The target is a phosphotyrosine protein phosphatase I domain-containing protein from Actinomycetota.

Target sequence: MKVLFVCTGNLCRSPMAEVLLKDELRRRGRTDVEVASRGTWGMDGSPAMPEAVEAVGELDIDLRNHRARSLDVDEVRASDVVVAMTSVHVREIIQMVPEAEPKVVLLKQLRDTEVAPLAADVGNAERIEALLTGRRPATVRAHDVDDPMGMPLGTYRRTVTELLDGVERLADLICGPRPDAPSSS

Starting minibinder sequence: SEERTRQLYRIYSELTNAFHRILEETRDKKEIKRRFKEERKKIMDKYGLDDSPFDSKGADDDDDDDESLFEFTQRYRKKVSKIMKLMIENN

The predicted pose of the binder on its target:
């Protein structure tokens, strides 16, 4: 299974979402999910923004080795689900790869995704299909993750909080609910 | 300077938004270039910068007229991103 996060520069939102999901999947003991990130305007070879590195670093997550990469057709086609940060990114992905539309979702749209409980032993393909069929139309820009680029660290911390909410929901949809969920309090 | 670096990243974000907005309004490659150059100048002016890094550096060079709109937008995004990266690195 392959999950692809997409934002604009691949310097802030999508690399943070990538490492947050990787960390969550590792904590759930999943090794069968490949996670990547790309930018529709990728600054190829650039590291993540220092504020992004610091914000996820406060969660003991290392983003320092990230290098930005532009989105390409082959990456979209190879992914089982493509997770965009904004409705603009959704439109850009579909313009690039029109056949990808059924597998493109907005990260914050996942909070509203309704999936009937699945048996614990269902496979990745069935979970992805349920995710994609259970999503609701993205009709409101309130499902966008705002761009923190050029903003102070405090904005990046709020962005991380927003990304975590979507990432945890995505992990639940991919893996099933945690049997022994970490304390949330 | 750190402040100028932050401003350059804000300019980049504003440029990408302007390009997307223009693409929603026209599919004509010449019109896209013309409108983006105008918006680029306005955005740069807002931060006290002139457009010289983009002007005549190949951002708007003559193209293959047979290039599809998709090929044009991918190539153009890449040129803009490269120029912005160089400006940030040379700041």

All structures and outcomes described here are computed predictions, untested by experiment.

The first round scores R6->K + Y12->R + R27->H + Q74->M against the target, and predicts a large loss in affinity relative to the starting design. On binder helix 1, Y12 rests against target W41 and M43 and hydrogen-bonds to the W41 backbone. Arginine keeps that bond and the M43 contact but no longer lies against W41, suggesting that a flexible, charged chain is a poor substitute for a ring here. Binder R10 and S13 also lose their hydrogen bonds to target G150 and D147. New contacts from binder M74 to target D72, V73 and M96 do not compensate, and the starting design remains the parent.

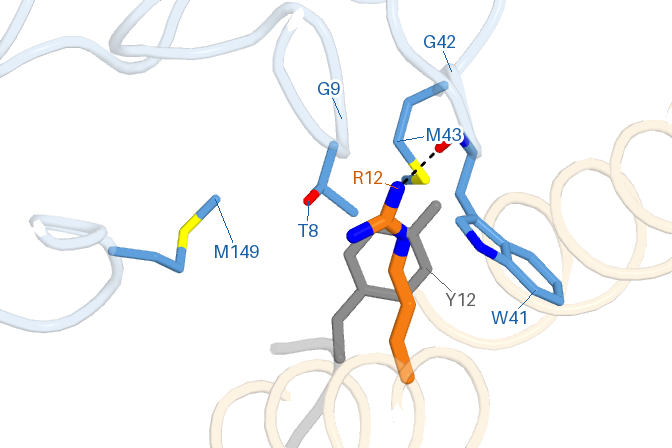
The Y12->R swap, with the old side chain in gray, the new one in orange and target residues, including W41 and M43, in blue. Throughout, dashed lines are the polar contacts of just the one model drawn; the text follows the consensus of the predictions, so the two can differ.

In the second round, the Y9->F + Y12->M + S13->K + T16->Y mutant should bind far less avidly than the parent. Binder F9 adds contacts with target M43 and S46, but M12 gives up the hydrogen bond to target W41. Binder K13 bonds to the backbone of target M149, abandoning serine's partner D147, and binder R10 releases target G150. The disrupted polar contacts may outweigh the added packing.

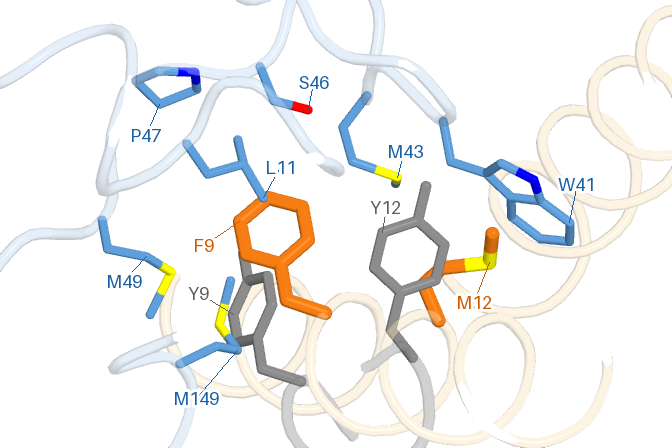
Y9->F and Y12->M beside target L11, W41, M43, M49 and M149.

The predicted outcome of Y12->F + F70->N, in round three, is a gain in binding. Without the hydroxyl, binder F12 loses its hydrogen bond but stays against target W41 and M43, while binder S81 now bonds to the W41 backbone. The ring therefore seems to be the useful part of the tyrosine. On helix 4, N70 trades a nonpolar contact with target M96 for a hydrogen bond to the backbone of target Q95. Either swap could account for the gain, and both pass into the new parent.

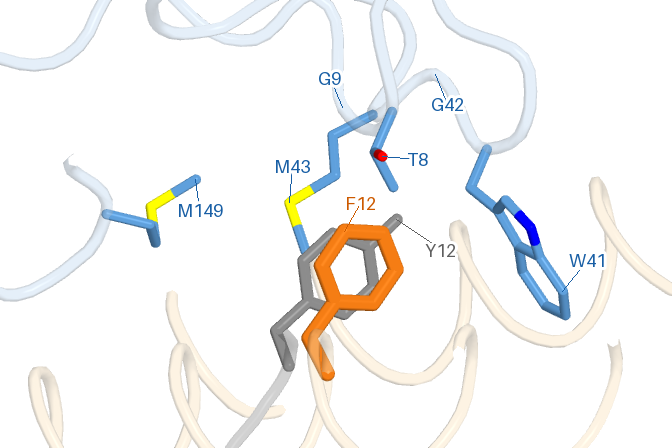
Y12->F among target T8, G9, W41 and M43.

Round four introduces T16->M + F19->Y, and predicted binding goes down sharply. Both helix 1 positions keep their target partners, T8 and W41 for residue 16 and W41 for residue 19, although binder H20 stops packing against target R91. These modest differences do not explain so large a loss.

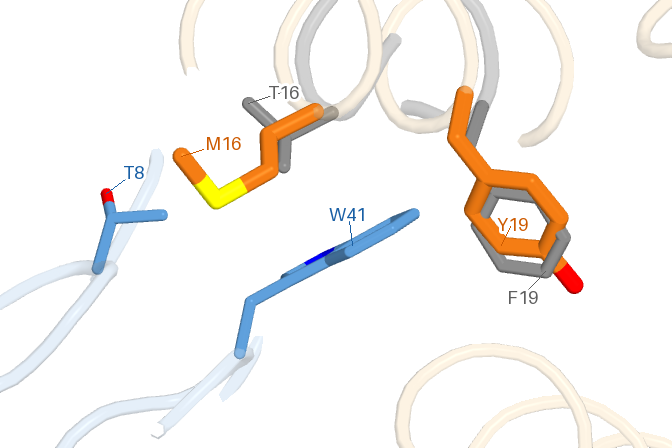
T16->M and F19->Y next to target T8 and W41.

Scored against the target in round five, R6->L + E24->W + S81->L + I88->M gives a large computed loss in affinity. Binder W24 still touches target R91 but cannot reproduce glutamate's salt bridge, and binder H20 loses its hydrogen bond to the same arginine. Binder L81 exchanges a hydrogen bond for nonpolar contact with target W41 and M43, while M88 remains on target M43. Depriving R91 of its polar partners is a plausible cause.

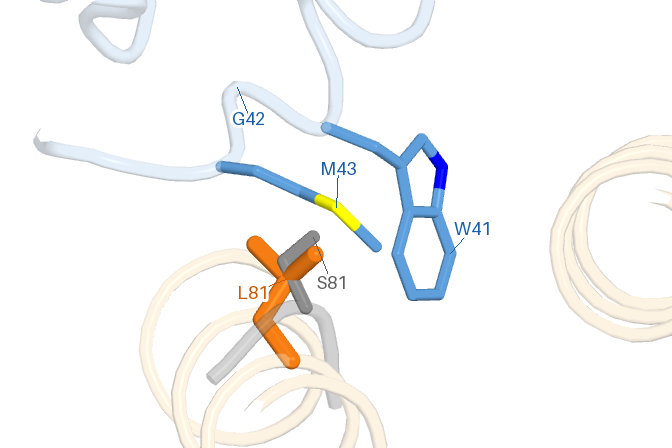
S81->L beside target W41, G42 and M43.

The E24->R + R77->Y + K78->E + K85->A mutant of round six is expected to bind much less avidly than the parent. Its complex cannot be modelled reliably, so only the old contacts offer clues. Binder R24 would place a positive charge near target R91, A85 cannot make lysine's hydrogen bond to the backbone of target D44, and Y77 replaces an arginine that lies along target W41.

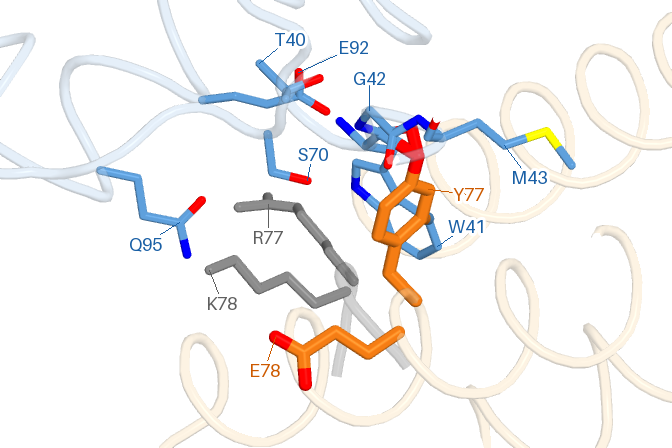
R77->Y and K78->E, shown with target W41, S70, E92 and Q95.

In round seven, the modelled outcome of H20->N + T73->I + R77->K + S81->V is a gain in binding. Binder residue 20 stays against target V88 but moves its hydrogen bond from target R91 to E92. Binder K77 forms a salt bridge with that same glutamate while retaining contact with target W41. Also on helix 4, I73 reaches target Q95, where threonine has no lasting contact, and V81 replaces serine's hydrogen bond with packing against target W41 and M43. Better pairing of E92 and fuller nonpolar cover of W41 may both contribute. All four swaps are carried into the new parent.

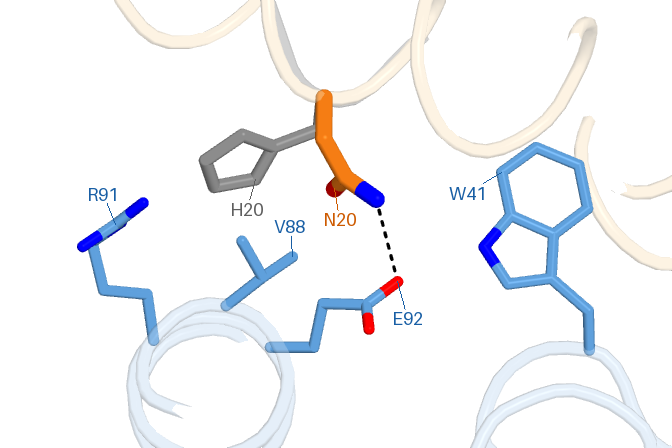
H20->N among target W41, V88, R91 and E92.

With N20->Y + R34->E + I73->V + V81->S in round eight, computed binding goes down. Binder Y20 bonds to target R91 instead of E92, the shorter V73 only grazes target Q95, and S81 returns to bonding with the backbone of target W41. Binder residue 34 lies outside the interface. This partial reversal supports the reading of the previous round without singling out one swap.

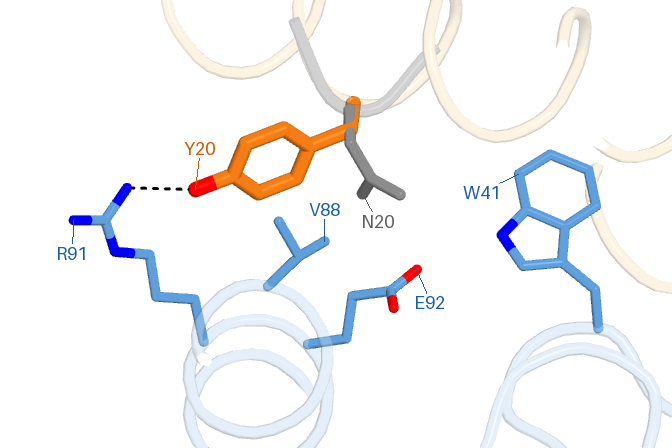
N20->Y near target V88, R91 and E92.

Round nine scores S13->P + T16->I + E24->V + I73->R, with a large predicted loss in affinity. Binder P13 forfeits the hydrogen bond to target D147 and, lacking a backbone amide hydrogen, may distort helix 1. Binder V24 loses the salt bridge to target R91, and R73 scarcely reaches target Q95. Although binder I16 keeps threonine's contacts, Y9 comes away from target L11 and M43.

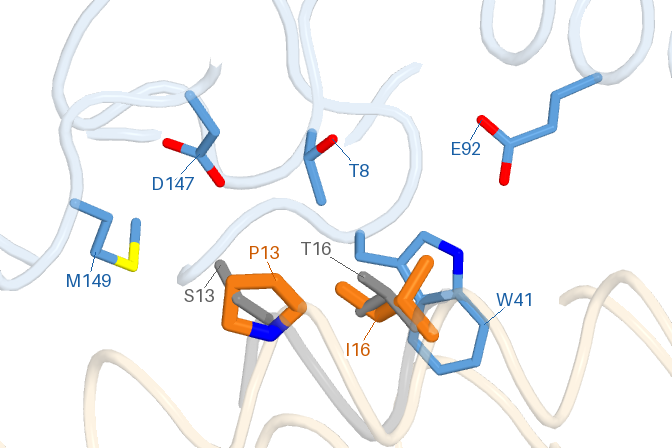
T16->I and S13->P with target T8, W41 and D147.

The Q7->M + L49->V mutant of round ten should bind about as well as the parent. Binder residue 7, on helix 1, and residue 49, in a loop, make no sustained contact with the target before or after, which probably explains the indifference. The parent is retained.

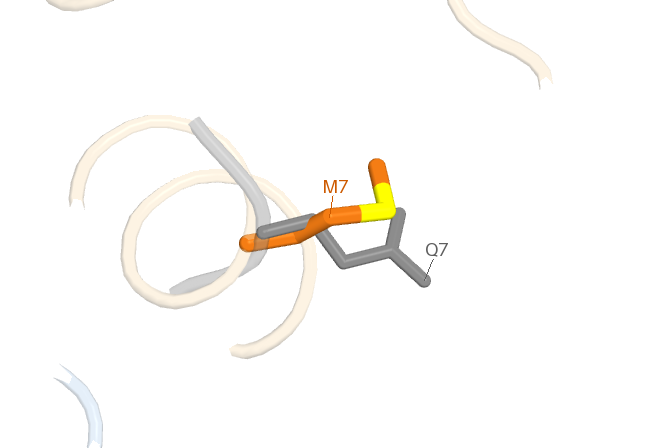
Q7->M, with no target residue near enough to show.

The expected outcome of Y9->K + F12->M + F19->M + R27->E, in round eleven, is a large loss of binding. Three aromatic rings leave helix 1, and the binder shifts on the target. Binder K9 turns to target D147 and M149, leaving the L11, M43 and M49 surface that tyrosine covers. Binder M12 loses target T8 and G9, M19 stays on target W41, and residue 27 remains out of contact. The bond from binder S13 to target D147 also disappears. Rigid rings may seat this helix in a way that flexible chains cannot.

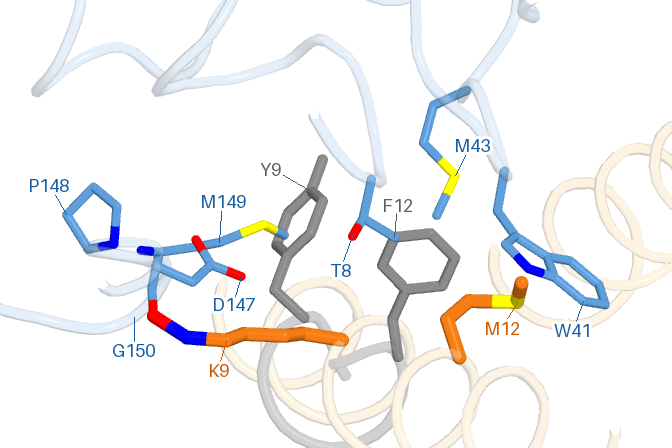
Y9->K and F12->M beside target W41, M43, D147 and M149.

For N70->S + I88->Y, in round twelve, modelled binding goes down. In the current parent, N70 both touches target M96 and hydrogen-bonds to its backbone, whereas serine keeps only the bond. Binder Y88 still meets target M43, but Y9 loses target L11 and M43, and S13 loses target D147. The bulkier residue 88 may be disturbing helix 1, although its effect is not isolated.

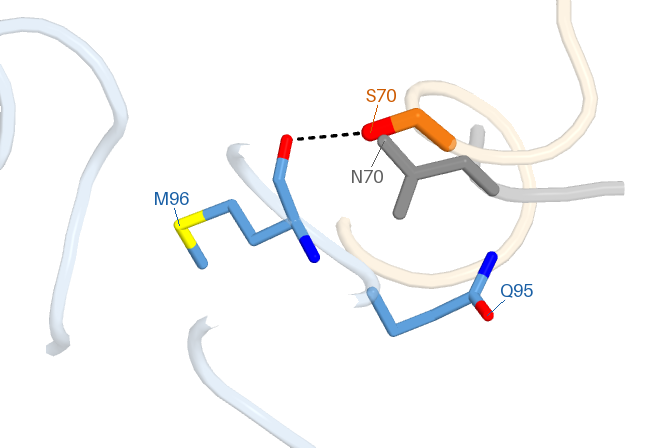
N70->S next to target Q95 and M96.

Variant A59->I + N70->L, scored in round thirteen, shows essentially no change in predicted affinity. Binder residue 59 sits in a loop with no target partner. Binder L70 loses the hydrogen bond and only brushes target Q95 and M96, which also slip away from binder I73 and Q74, while binder R10 gains contact with target G150. This edge of the interface appears tolerant, and the parent stands.

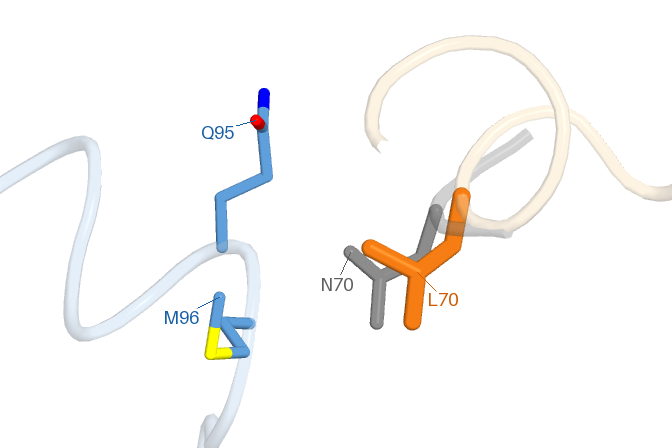
N70->L next to target Q95 and M96.

In round fourteen, the R10->K + F19->G + E24->D + K85->Y mutant is predicted to bind less avidly than the parent. Binder G19 has no ring to lay against target W41, though binder N20 and Y76 pick up contacts there. Binder Y85 touches target M43 and S46 but loses the backbone hydrogen bond to D44. Since binder D24 preserves the salt bridge to target R91, and R10 has little contact to lose, positions 19 and 85 are the likelier causes.

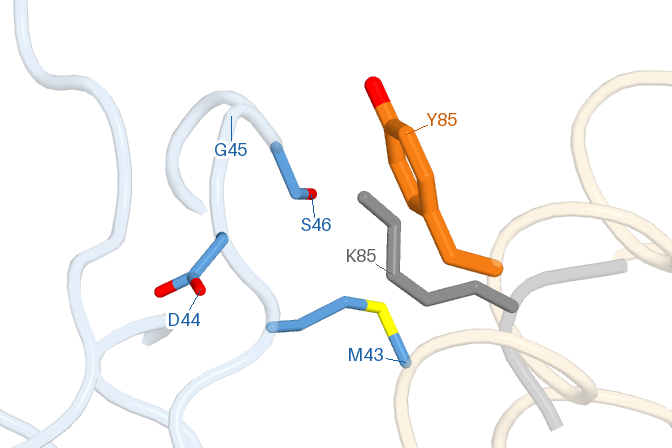
K85->Y alongside target M43, D44, G45 and S46.

The computed outcome of R10->F + F19->Y + N20->M + K77->I, in round fifteen, is a large loss of binding. No dependable placement of the binder emerges, leaving its new contacts unknown. Chemically, neither M20 nor I77 of the binder can supply the parent's polar bonds to target E92. F19->Y also features in the fourth round's loss, but is never tested alone.

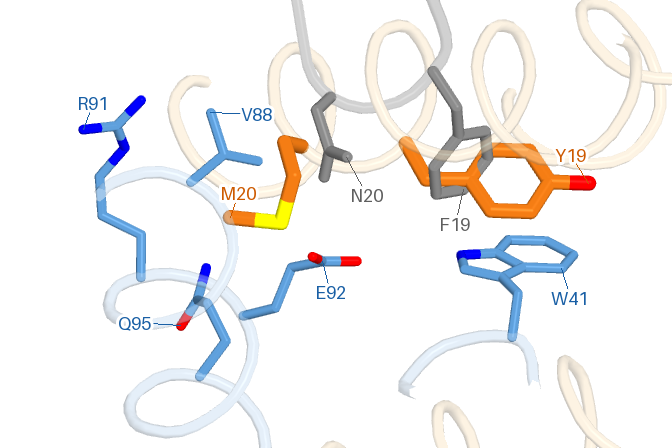
N20->M and F19->Y, shown with target W41, V88, R91 and E92.

Round sixteen brings E25->I + K79->G, and predicted binding stays about level. These binder positions, on helices 1 and 4, adjoin interface residues, yet neither the old nor the new side chains engage the target. That is probably why they matter little, and neither swap is kept.

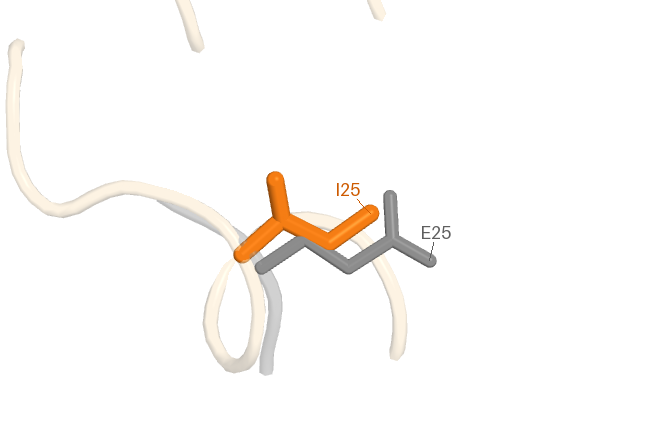
E25->I, with no target residue close enough to appear.

The best design is thus the parent from round seven, carrying Y12->F + H20->N + F70->N + T73->I + R77->K + S81->V. Its interface is modelled with confidence, and it is predicted to bind far better than the starting design.

Final sequence: SEERTRQLYRIFSELTNAFNRILEETRDKKEIKRRFKEERKKIMDKYGLDDSPFDSKGADDDDDDDESLNEFIQRYKKKVVKIMKLMIENN

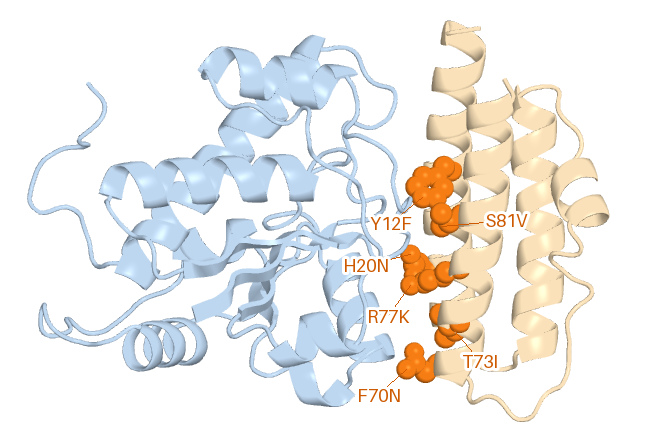
The whole final complex, with the target in pale blue, the binder in pale orange and the side chains that differ from the start as orange spheres.

Taken together, the predictions favor a binder that encloses target W41 and M43 between two helices. Helix 1 supplies aromatic rings at positions 9, 12 and 19 and a compact threonine at 16, with Y9 extending to target L11, M49 and M149. Helix 4 supplies the aliphatic V80, V81 and I88. Around this core, the favored side chains are polar and matched to their partners: a small hydrogen-bond donor at 13 for target D147, an acid at 24 for target R91, asparagine at 20 and lysine at 77 for target E92, and lysine at 85 for the backbone of target D44. Contacts from binder positions 70 and 73 to target M96 and Q95 appear more dispensable.

Because every round combines swaps, these preferences for individual positions are inferences. Within that limit, the predictions argue against stripping the rings from helix 1 or placing proline in it, enlarging residue 16, removing the negative charge at 24, and replacing the partners of target E92 with nonpolar side chains.